# Changing a minibinder against bacterial thioredoxin

The target was bacterial thioredoxin: MAEQITDALFDAVVTKSTIPVLVDFWAPWCGPCRALGPTIDELAAEYEGRVRVVKMNVDENMATPAKFMVRSIPTIILFKNGEIVEQLSGAVPKETIAGILEAKALA

The starting design was a 66-residue minibinder: DREKRREIKELEFVEEFLIAMIEELEEAIEAGDGEDREYLYRHLEKLKRRLRRVIRKRRRLERELQ

Co-folded model of the target and the binder:
């Protein structure tokens, strides 16, 4: 199950990470976000040790999504060395996310 | 003054984020899942209250710079 992170933890978990980090910005009231949740959990397990896959509840954590100009949810952002390398909006298929991880995170 | 301008910009980002989330939540309410309706309305009011607080704080800081 993918780890939930907060605004307070973002720097330590994402910015200073030595491996790529995929962040899922979601909210409980967002149906497509809830539909995407199991996909994110599968990816967290499959990429354990190679890509850290985490979730951020934007109802409880607003500074981070504001800083990165998130304007819709779900939004998935791939960070590498503290920098955005890919951003996806909407509940995209698992295969799309996995392809991006292989091409942009692990290559 | 640099710190105040930075704080104003940060508040502007939060303001824009809250507006976007309010719009998405309003769309979710309109799309209608009756079992979640009371939760969605309560949360919408929570977001609107937070937006008002952010706007008031930003405007106060702007006045302090003048």
């Amino acid at each position: 199950m993918a780890e939930q992170i907060t605004d307070a933890l973002f720097d330590a978990v994402v910015t200073k990470s030595t491996i790529p980090v995929l962040v899922d910005f979601w909210a409980p009231w967002c149906g497509p976000c809830r539909a995407l949740g199991p996909t994110i959990d599968e990816l967290a397990a499959e990429y354990e040790g190679r890509v850290r896959v985490v979730k951020m509840n934007v109802d409880e954590n607003m500074a981070t999504p504001a800083k990165f100009m998130v304007r819709s949810i779900p939004t998935i952002i791939l960070f590498k060395n503290g920098e955005i390398v890919e951003q996806l909006s909407g509940a995209v298929p698992k295969e799309t996310i996995a392809g991006i991880l292989e091409a942009k995170a692990l290559a | 003054d640099r710190e105040k301008r930075r704080e104003i910009k940060e508040l502007e980002f939060v303001e824009e984020f809250l507006i976007a989330m309010i719009e998405e939540l309003e769309e979710a309410i309109e799309a209608g899942d009756g079992e979640d309706r009371e939760y969605l309305y309560r949360h919408l009011e929570k977001l609107k209250r937070r937006l008002r607080r952010v706007i008031r704080k930003r405007r106060r800081l702007e006045r302090e710079l003048q």

Every structure and outcome here was computed, and none rests on a binding measurement.

## A20G and E27R

Our first variant, A20G with E27R, was predicted to bind far more weakly than the parent sequence, meaning the best design so far. Ala20, in the binder's first helix, had rested against the target's Arg71, which glycine hardly reached. Position 27 made no lasting contact either way. Elsewhere, contacts shifted, and the binder's Glu24 and Leu40 let go of target Trp29. Glycine may have cost both packing and helix stability.

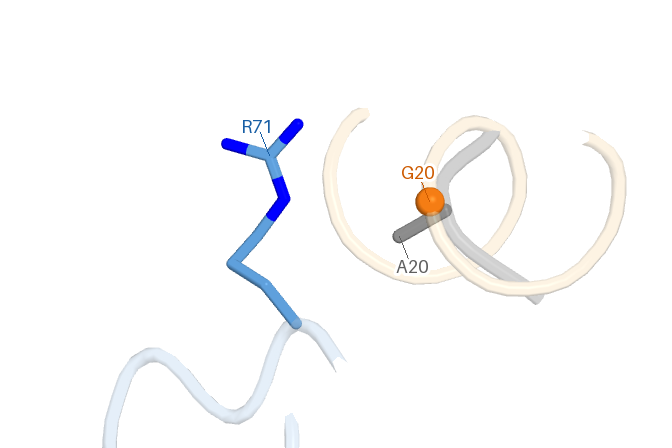
A20G beside target Arg71, with the old side chain gray, the new one orange and the target blue. In every panel, a dashed line is a polar contact in that particular model; some don't hold up in repeat predictions, and the text doesn't count them.

## D36R and L47K

With D36R and L47K, both in the second helix, predicted binding improved. Leu47 had only grazed target Met62, whereas lysine lay against Trp29 and formed a salt bridge with Asp59. Arg36 came near the target's Arg34, a like charge, so the salt bridge seemed the likelier benefit, though the changes were not separated. This variant became the parent sequence.

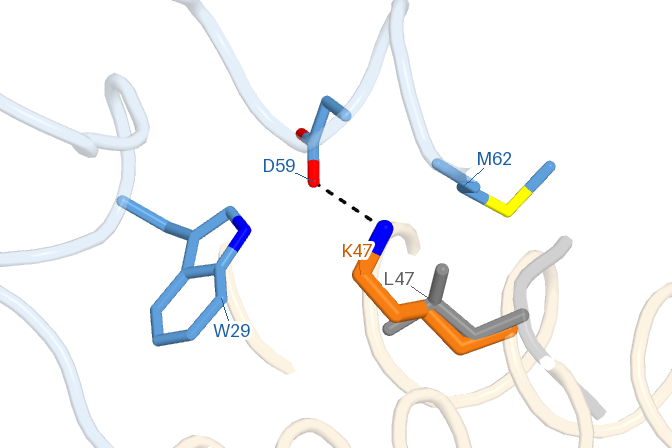
L47K with target Trp29, Asp59 and Met62.

## E16Q and L25Y

Pairing E16Q with L25Y was predicted to be strongly deleterious. Neutral glutamine gave up Glu16's salt bridge to target Arg71. Tyr25 still met target Trp29, as leucine had, but the binder's Met21 and His43 lost that ring, and His43 lost its hydrogen bond to Asp59. Perhaps the larger tyrosine crowded its neighbours.

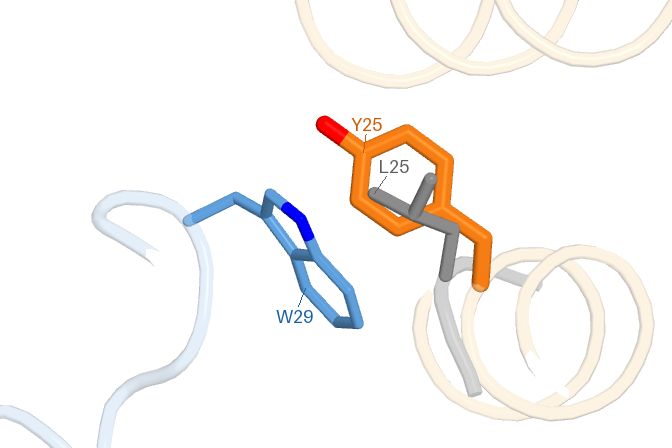
L25Y beside target Trp29.

## F13P and E24H

Next came F13P and E24H, and predicted binding was reduced. Phe13 had touched target Ala66 and Met69; proline kept only Ala66. His24 retained glutamate's packing against Trp29 and Ser72 and hydrogen-bonded to the backbone of Ile73. Proline may have distorted the first helix, but histidine could have contributed too.

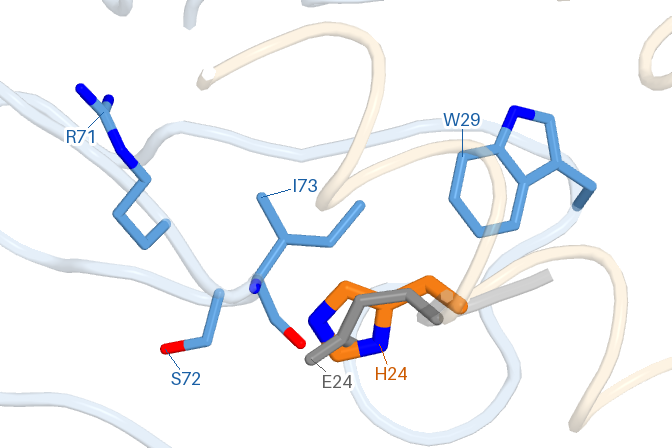
E24H with target Trp29, Arg71, Ser72 and Ile73.

## F17L and E24D

The variant with F17L and E24D was predicted to bind much more weakly. In the parent sequence, Phe17 filled a largely nonpolar patch formed by target Val58, Met62, Pro65, Ala66 and Val70, while Glu24 reached Trp29 and Ser72. Both replacements were smaller and may have fallen short, but the variant could not be placed reliably on the target.

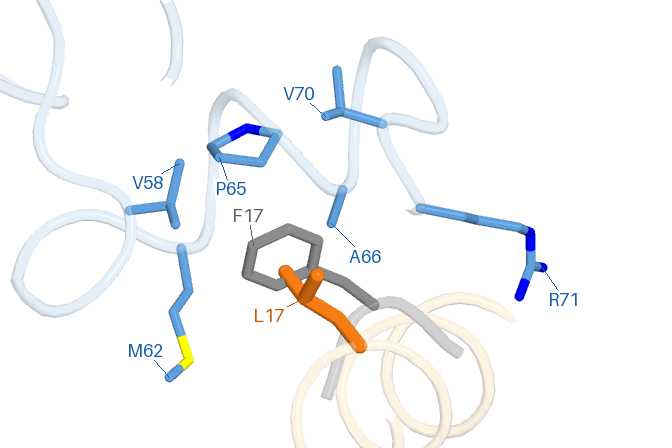
F17L with target Val58, Met62, Pro65, Ala66, Val70 and Arg71.

## E16W and F17L

When F17L was joined by E16W, predicted binding fell sharply, again without a trustworthy model of the complex. Tryptophan could not supply Glu16's salt bridge to target Arg71. The change shared with the previous variant, however, suggested that the nonpolar patch needed the broad ring of Phe17.

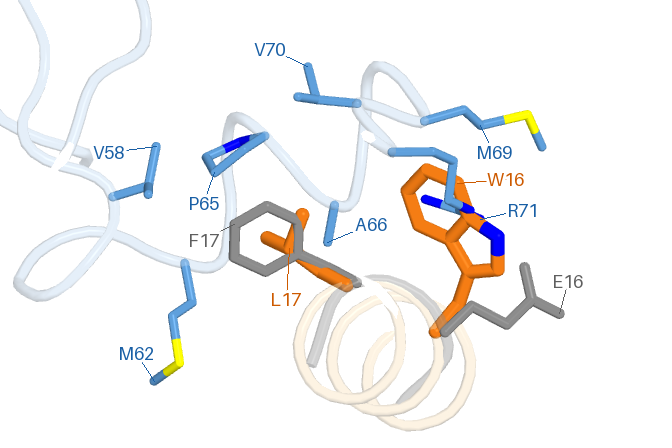
F17L and E16W, laid onto the earlier design's pose, near target Val58, Met62, Pro65, Ala66, Met69, Val70 and Arg71.

## L40I and K47Q

L40I and K47Q together were predicted to be highly deleterious. Both original side chains had leaned on target Trp29, and Lys47 had also paired with Asp59. The new contacts were uncertain, but glutamine lacks the charge for that pairing, and isoleucine, which branches near the backbone, may have fitted the helix less well.

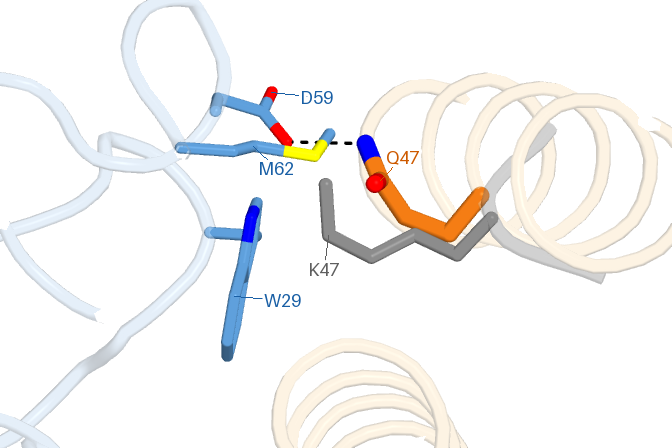
K47Q with target Trp29, Asp59 and Met62.

## R36I and K47L

Combining R36I with K47L reduced predicted binding. Ile36 removed the like charge near target Arg34 but found no stable partner. Leu47 lost both Trp29 and the salt bridge to Asp59, merely brushing Met62. We could infer that relieving the repulsion did not make up for losing the lysine.

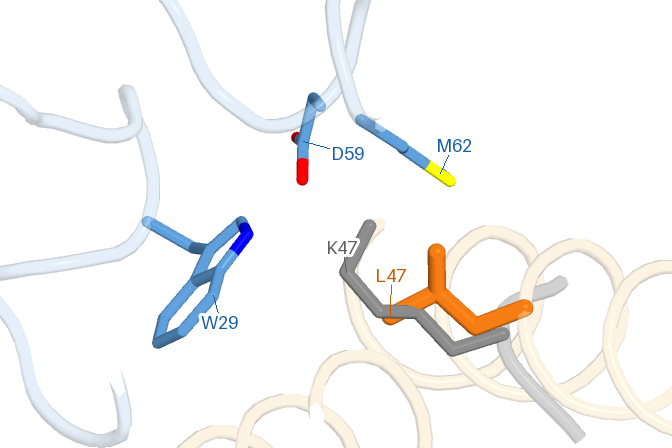
K47L with target Trp29, Asp59 and Met62.

## Y39I and K47E

For Y39I with K47E, predicted binding was greatly reduced. Isoleucine lost Tyr39's contact with target Trp29, and Glu47 set a negative charge beside Asp59. The binder's Lys46 took over the salt bridge and Arg50 reached the backbone of Asp59, while His43 lost its hydrogen bond. That rearrangement apparently could not offset the repulsion and lost packing.

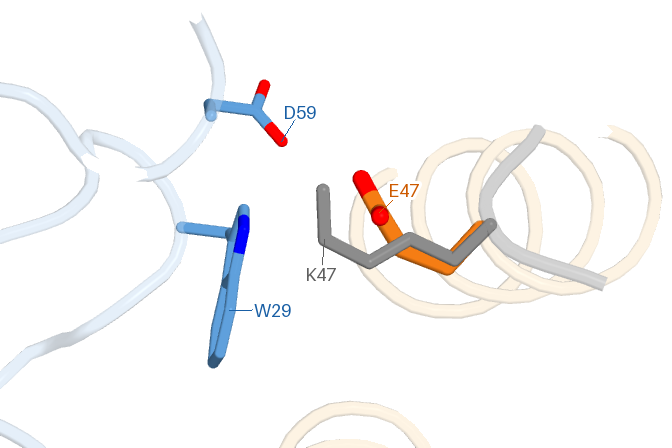
K47E with target Trp29 and Asp59.

## A20Q and R50F

The pair A20Q and R50F was predicted to bind far more weakly. Ala20 had sat against target Arg71, and Arg50 against Met62. With no dependable placement of the variant, the cause stayed open. Glutamine may have been too large for a close approach that suited alanine.

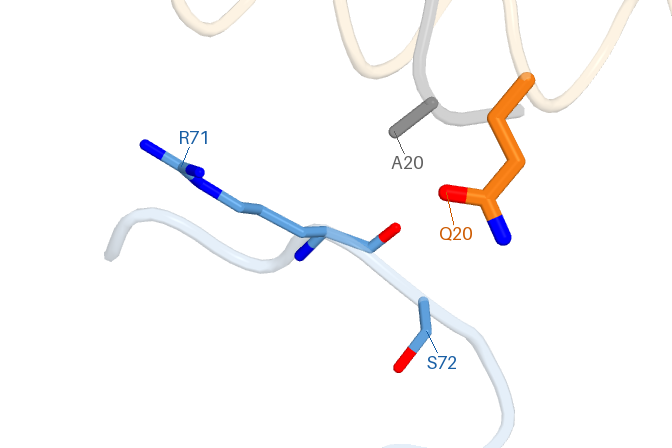
A20Q near target Arg71 and Ser72.

## L25F and K47S

L25F with K47S was also predicted to be severely deleterious, and its binding geometry was unresolved. Leu25 and Lys47 had both touched target Trp29. Serine is too short and uncharged to replace the salt bridge to Asp59, and phenylalanine, like tyrosine, may have been too bulky at position 25.

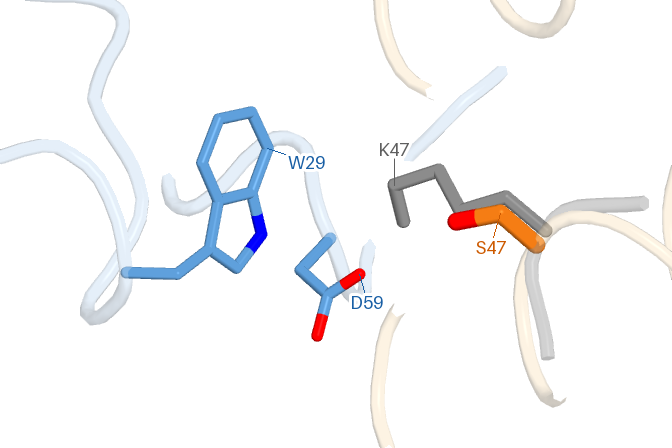
K47S with target Trp29 and Asp59.

## E12K and F13D

E12K and F13D were predicted to be beneficial. Position 12 had no persistent target contact before or after, and Asp13 kept Ala66 while giving up phenylalanine's contact with Met69. The contacts did not explain the gain, though they suggested that a ring was dispensable here. We carried both changes into the parent sequence.

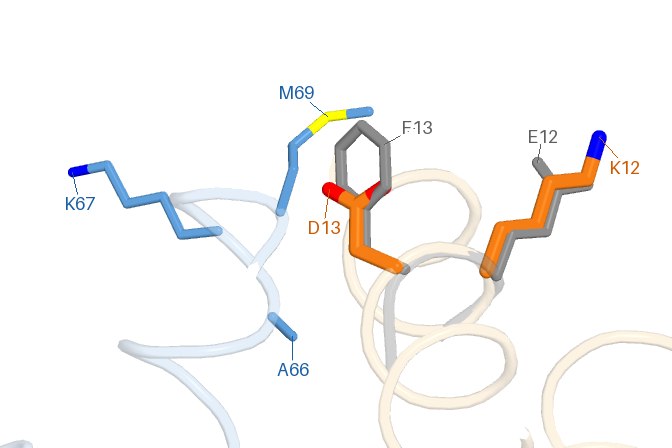
F13D and E12K near target Ala66, Lys67 and Met69.

## F17Y and R50K

With F17Y and R50K, the binder was predicted to bind much more weakly. Lys50 touched target Met62 just as arginine had. Tyr17 gained a hydrogen bond to the backbone of Val58 but lost Val70, and the binder's Val14 came away from Ala66. Accommodating the hydroxyl may have shifted the ring out of its best fit.

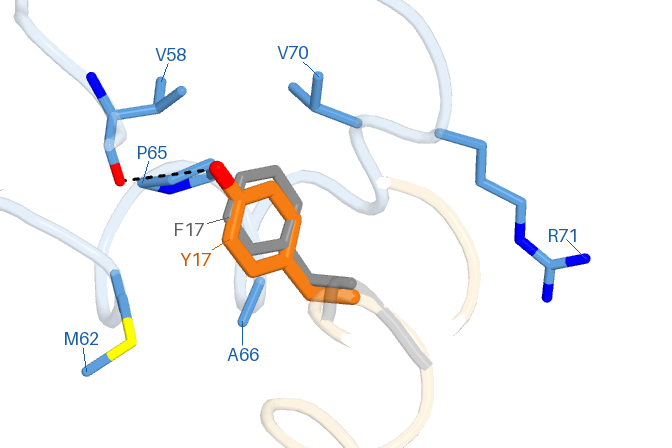
F17Y with target Val58, Met62, Pro65, Ala66, Val70 and Arg71.

## L25Y and R36K

L25Y returned alongside R36K, and predicted binding dropped steeply. Lys36 preserved the positive charge near target Arg34. Tyr25 kept leucine's contact with Trp29 and added hydrogen bonds to Trp29 and Asp59, yet the binder's Met21 and Lys47 lost Trp29, and His43 lost its bond to Asp59. Again, tyrosine seemed to displace useful neighbours.

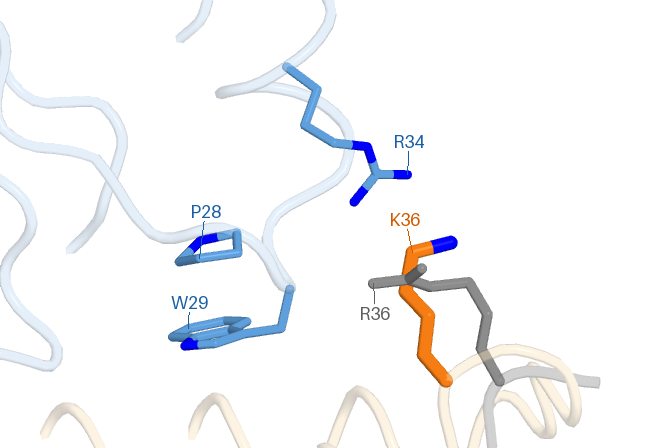
R36K with target Pro28, Trp29 and Arg34.

## E24Q and R60A

Predicted binding improved with E24Q and R60A. Gln24 kept glutamate's contacts with target Trp29 and Ser72 and its hydrogen bond to the Ile73 backbone, and also packed against Ile73. A neutral amide may suit this partly nonpolar spot better than a charge. Position 60 stayed off the interface, although an indirect effect remained possible. This became the parent sequence.

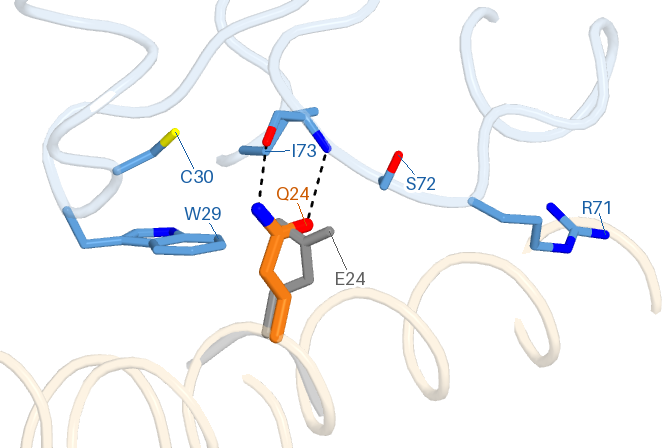
E24Q with target Trp29, Cys30, Arg71, Ser72 and Ile73.

## G32A and E38R

The variant carrying G32A, in the binder's loop, and E38R, in its second helix, was predicted to bind more tightly. Neither position held a target contact before or after, so the interface offered no explanation; an effect on the binder's own fold was conceivable. Both changes were kept.

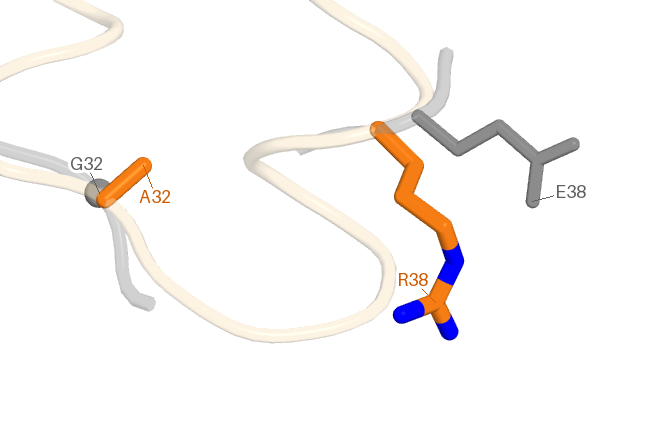
G32A and E38R, with no target residue close enough to draw.

## E16D and R50E

E16D with R50E was predicted to be essentially neutral. By now Glu16 only skimmed target Arg71, and aspartate made no lasting contact. Glu50 lay against Met62 as arginine had, suggesting that this contact did not depend on positive charge. The parent sequence stood.

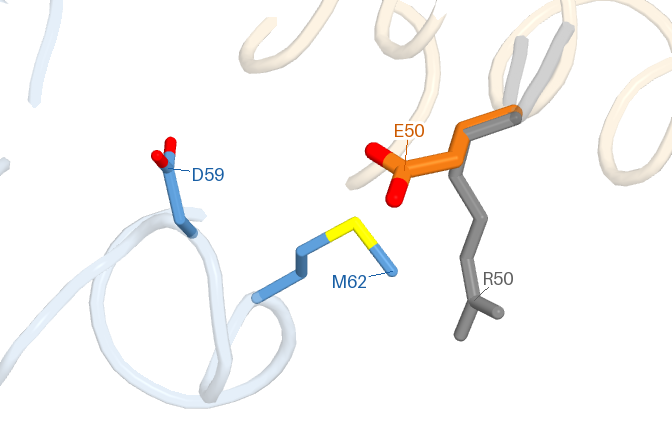
R50E with target Asp59 and Met62.

## E16H and R50H

With E16H and R50H, predicted binding was about unchanged. His16, like glutamate, scarcely met target Arg71, and His50 maintained the contact with Met62. Both positions appeared fairly tolerant in this background, and we retained the parent sequence.

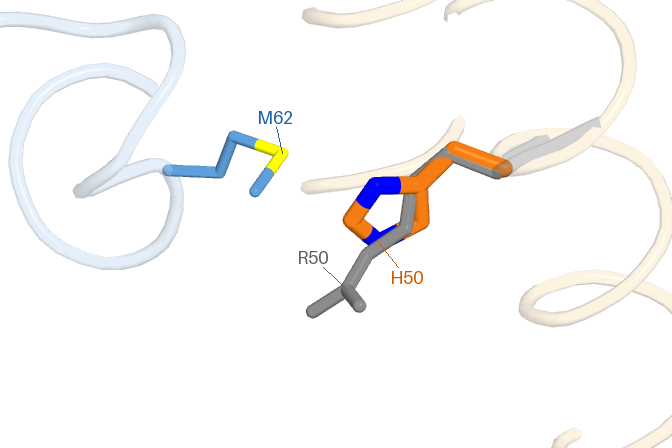
R50H beside target Met62.

## F17M and L40M

F17M and L40M were predicted to be deleterious. Met40 packed against target Trp29, which leucine by then only grazed. Met17, however, kept Met62, Pro65 and Ala66 while losing Val58 and Val70, and the binder's Arg36 lost a hydrogen bond to the Trp29 backbone. A flexible chain probably filled the patch less completely than the ring.

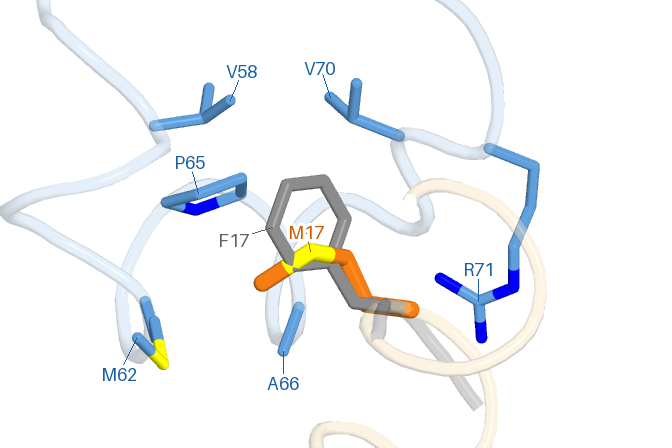
F17M with target Val58, Met62, Pro65, Ala66, Val70 and Arg71.

## The resulting design

The best design carried E12K, F13D, E24Q, G32A, D36R, E38R, L47K and R60A. It was predicted to bind far more tightly than the start, with a confidently modelled interface.

Its sequence was: DREKRREIKELKDVEEFLIAMIEQLEEAIEAADGERRRYLYRHLEKKKRRLRRVIRKRRALERELQ

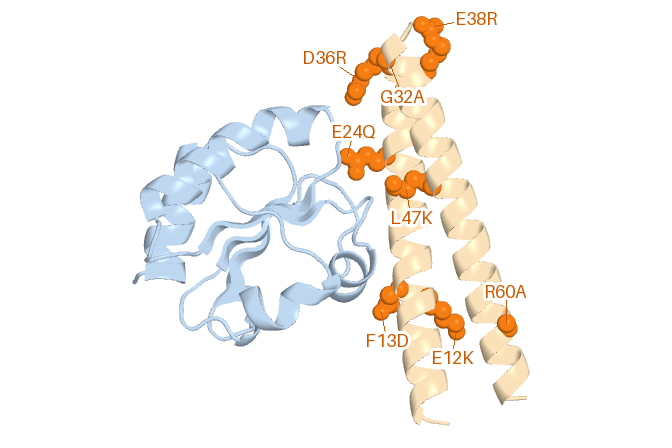
The final complex, with the target pale blue, the binder pale orange and side chains that differ from the start as orange spheres.

## What this target wants from a binder

Because changes came in pairs, each preference was an inference. The predictions favored phenylalanine at binder position 17, filling the target's patch of Val58, Met62, Pro65, Ala66 and Val70, with the binder's Val14 and Leu18 alongside. Variants with leucine, methionine or tyrosine at 17 all fared worse.

Around target Trp29, they favored the binder's Met21, Leu25, Tyr39 and His43, with Gln24 hydrogen-bonding to the Ile73 backbone. They also favored lysine at 47, opposite target Asp59, and a small alanine at 20, against Arg71. Binder positions 16 and 50 accepted some substitutions, and 13 needed no ring.

The predictions argued against aromatic bulk at 25, a neutral or negative side chain at 47, glycine or glutamine at 20, and proline within the first helix. They suggested that a new hydrogen bond was a poor trade when it disturbed the surrounding packing.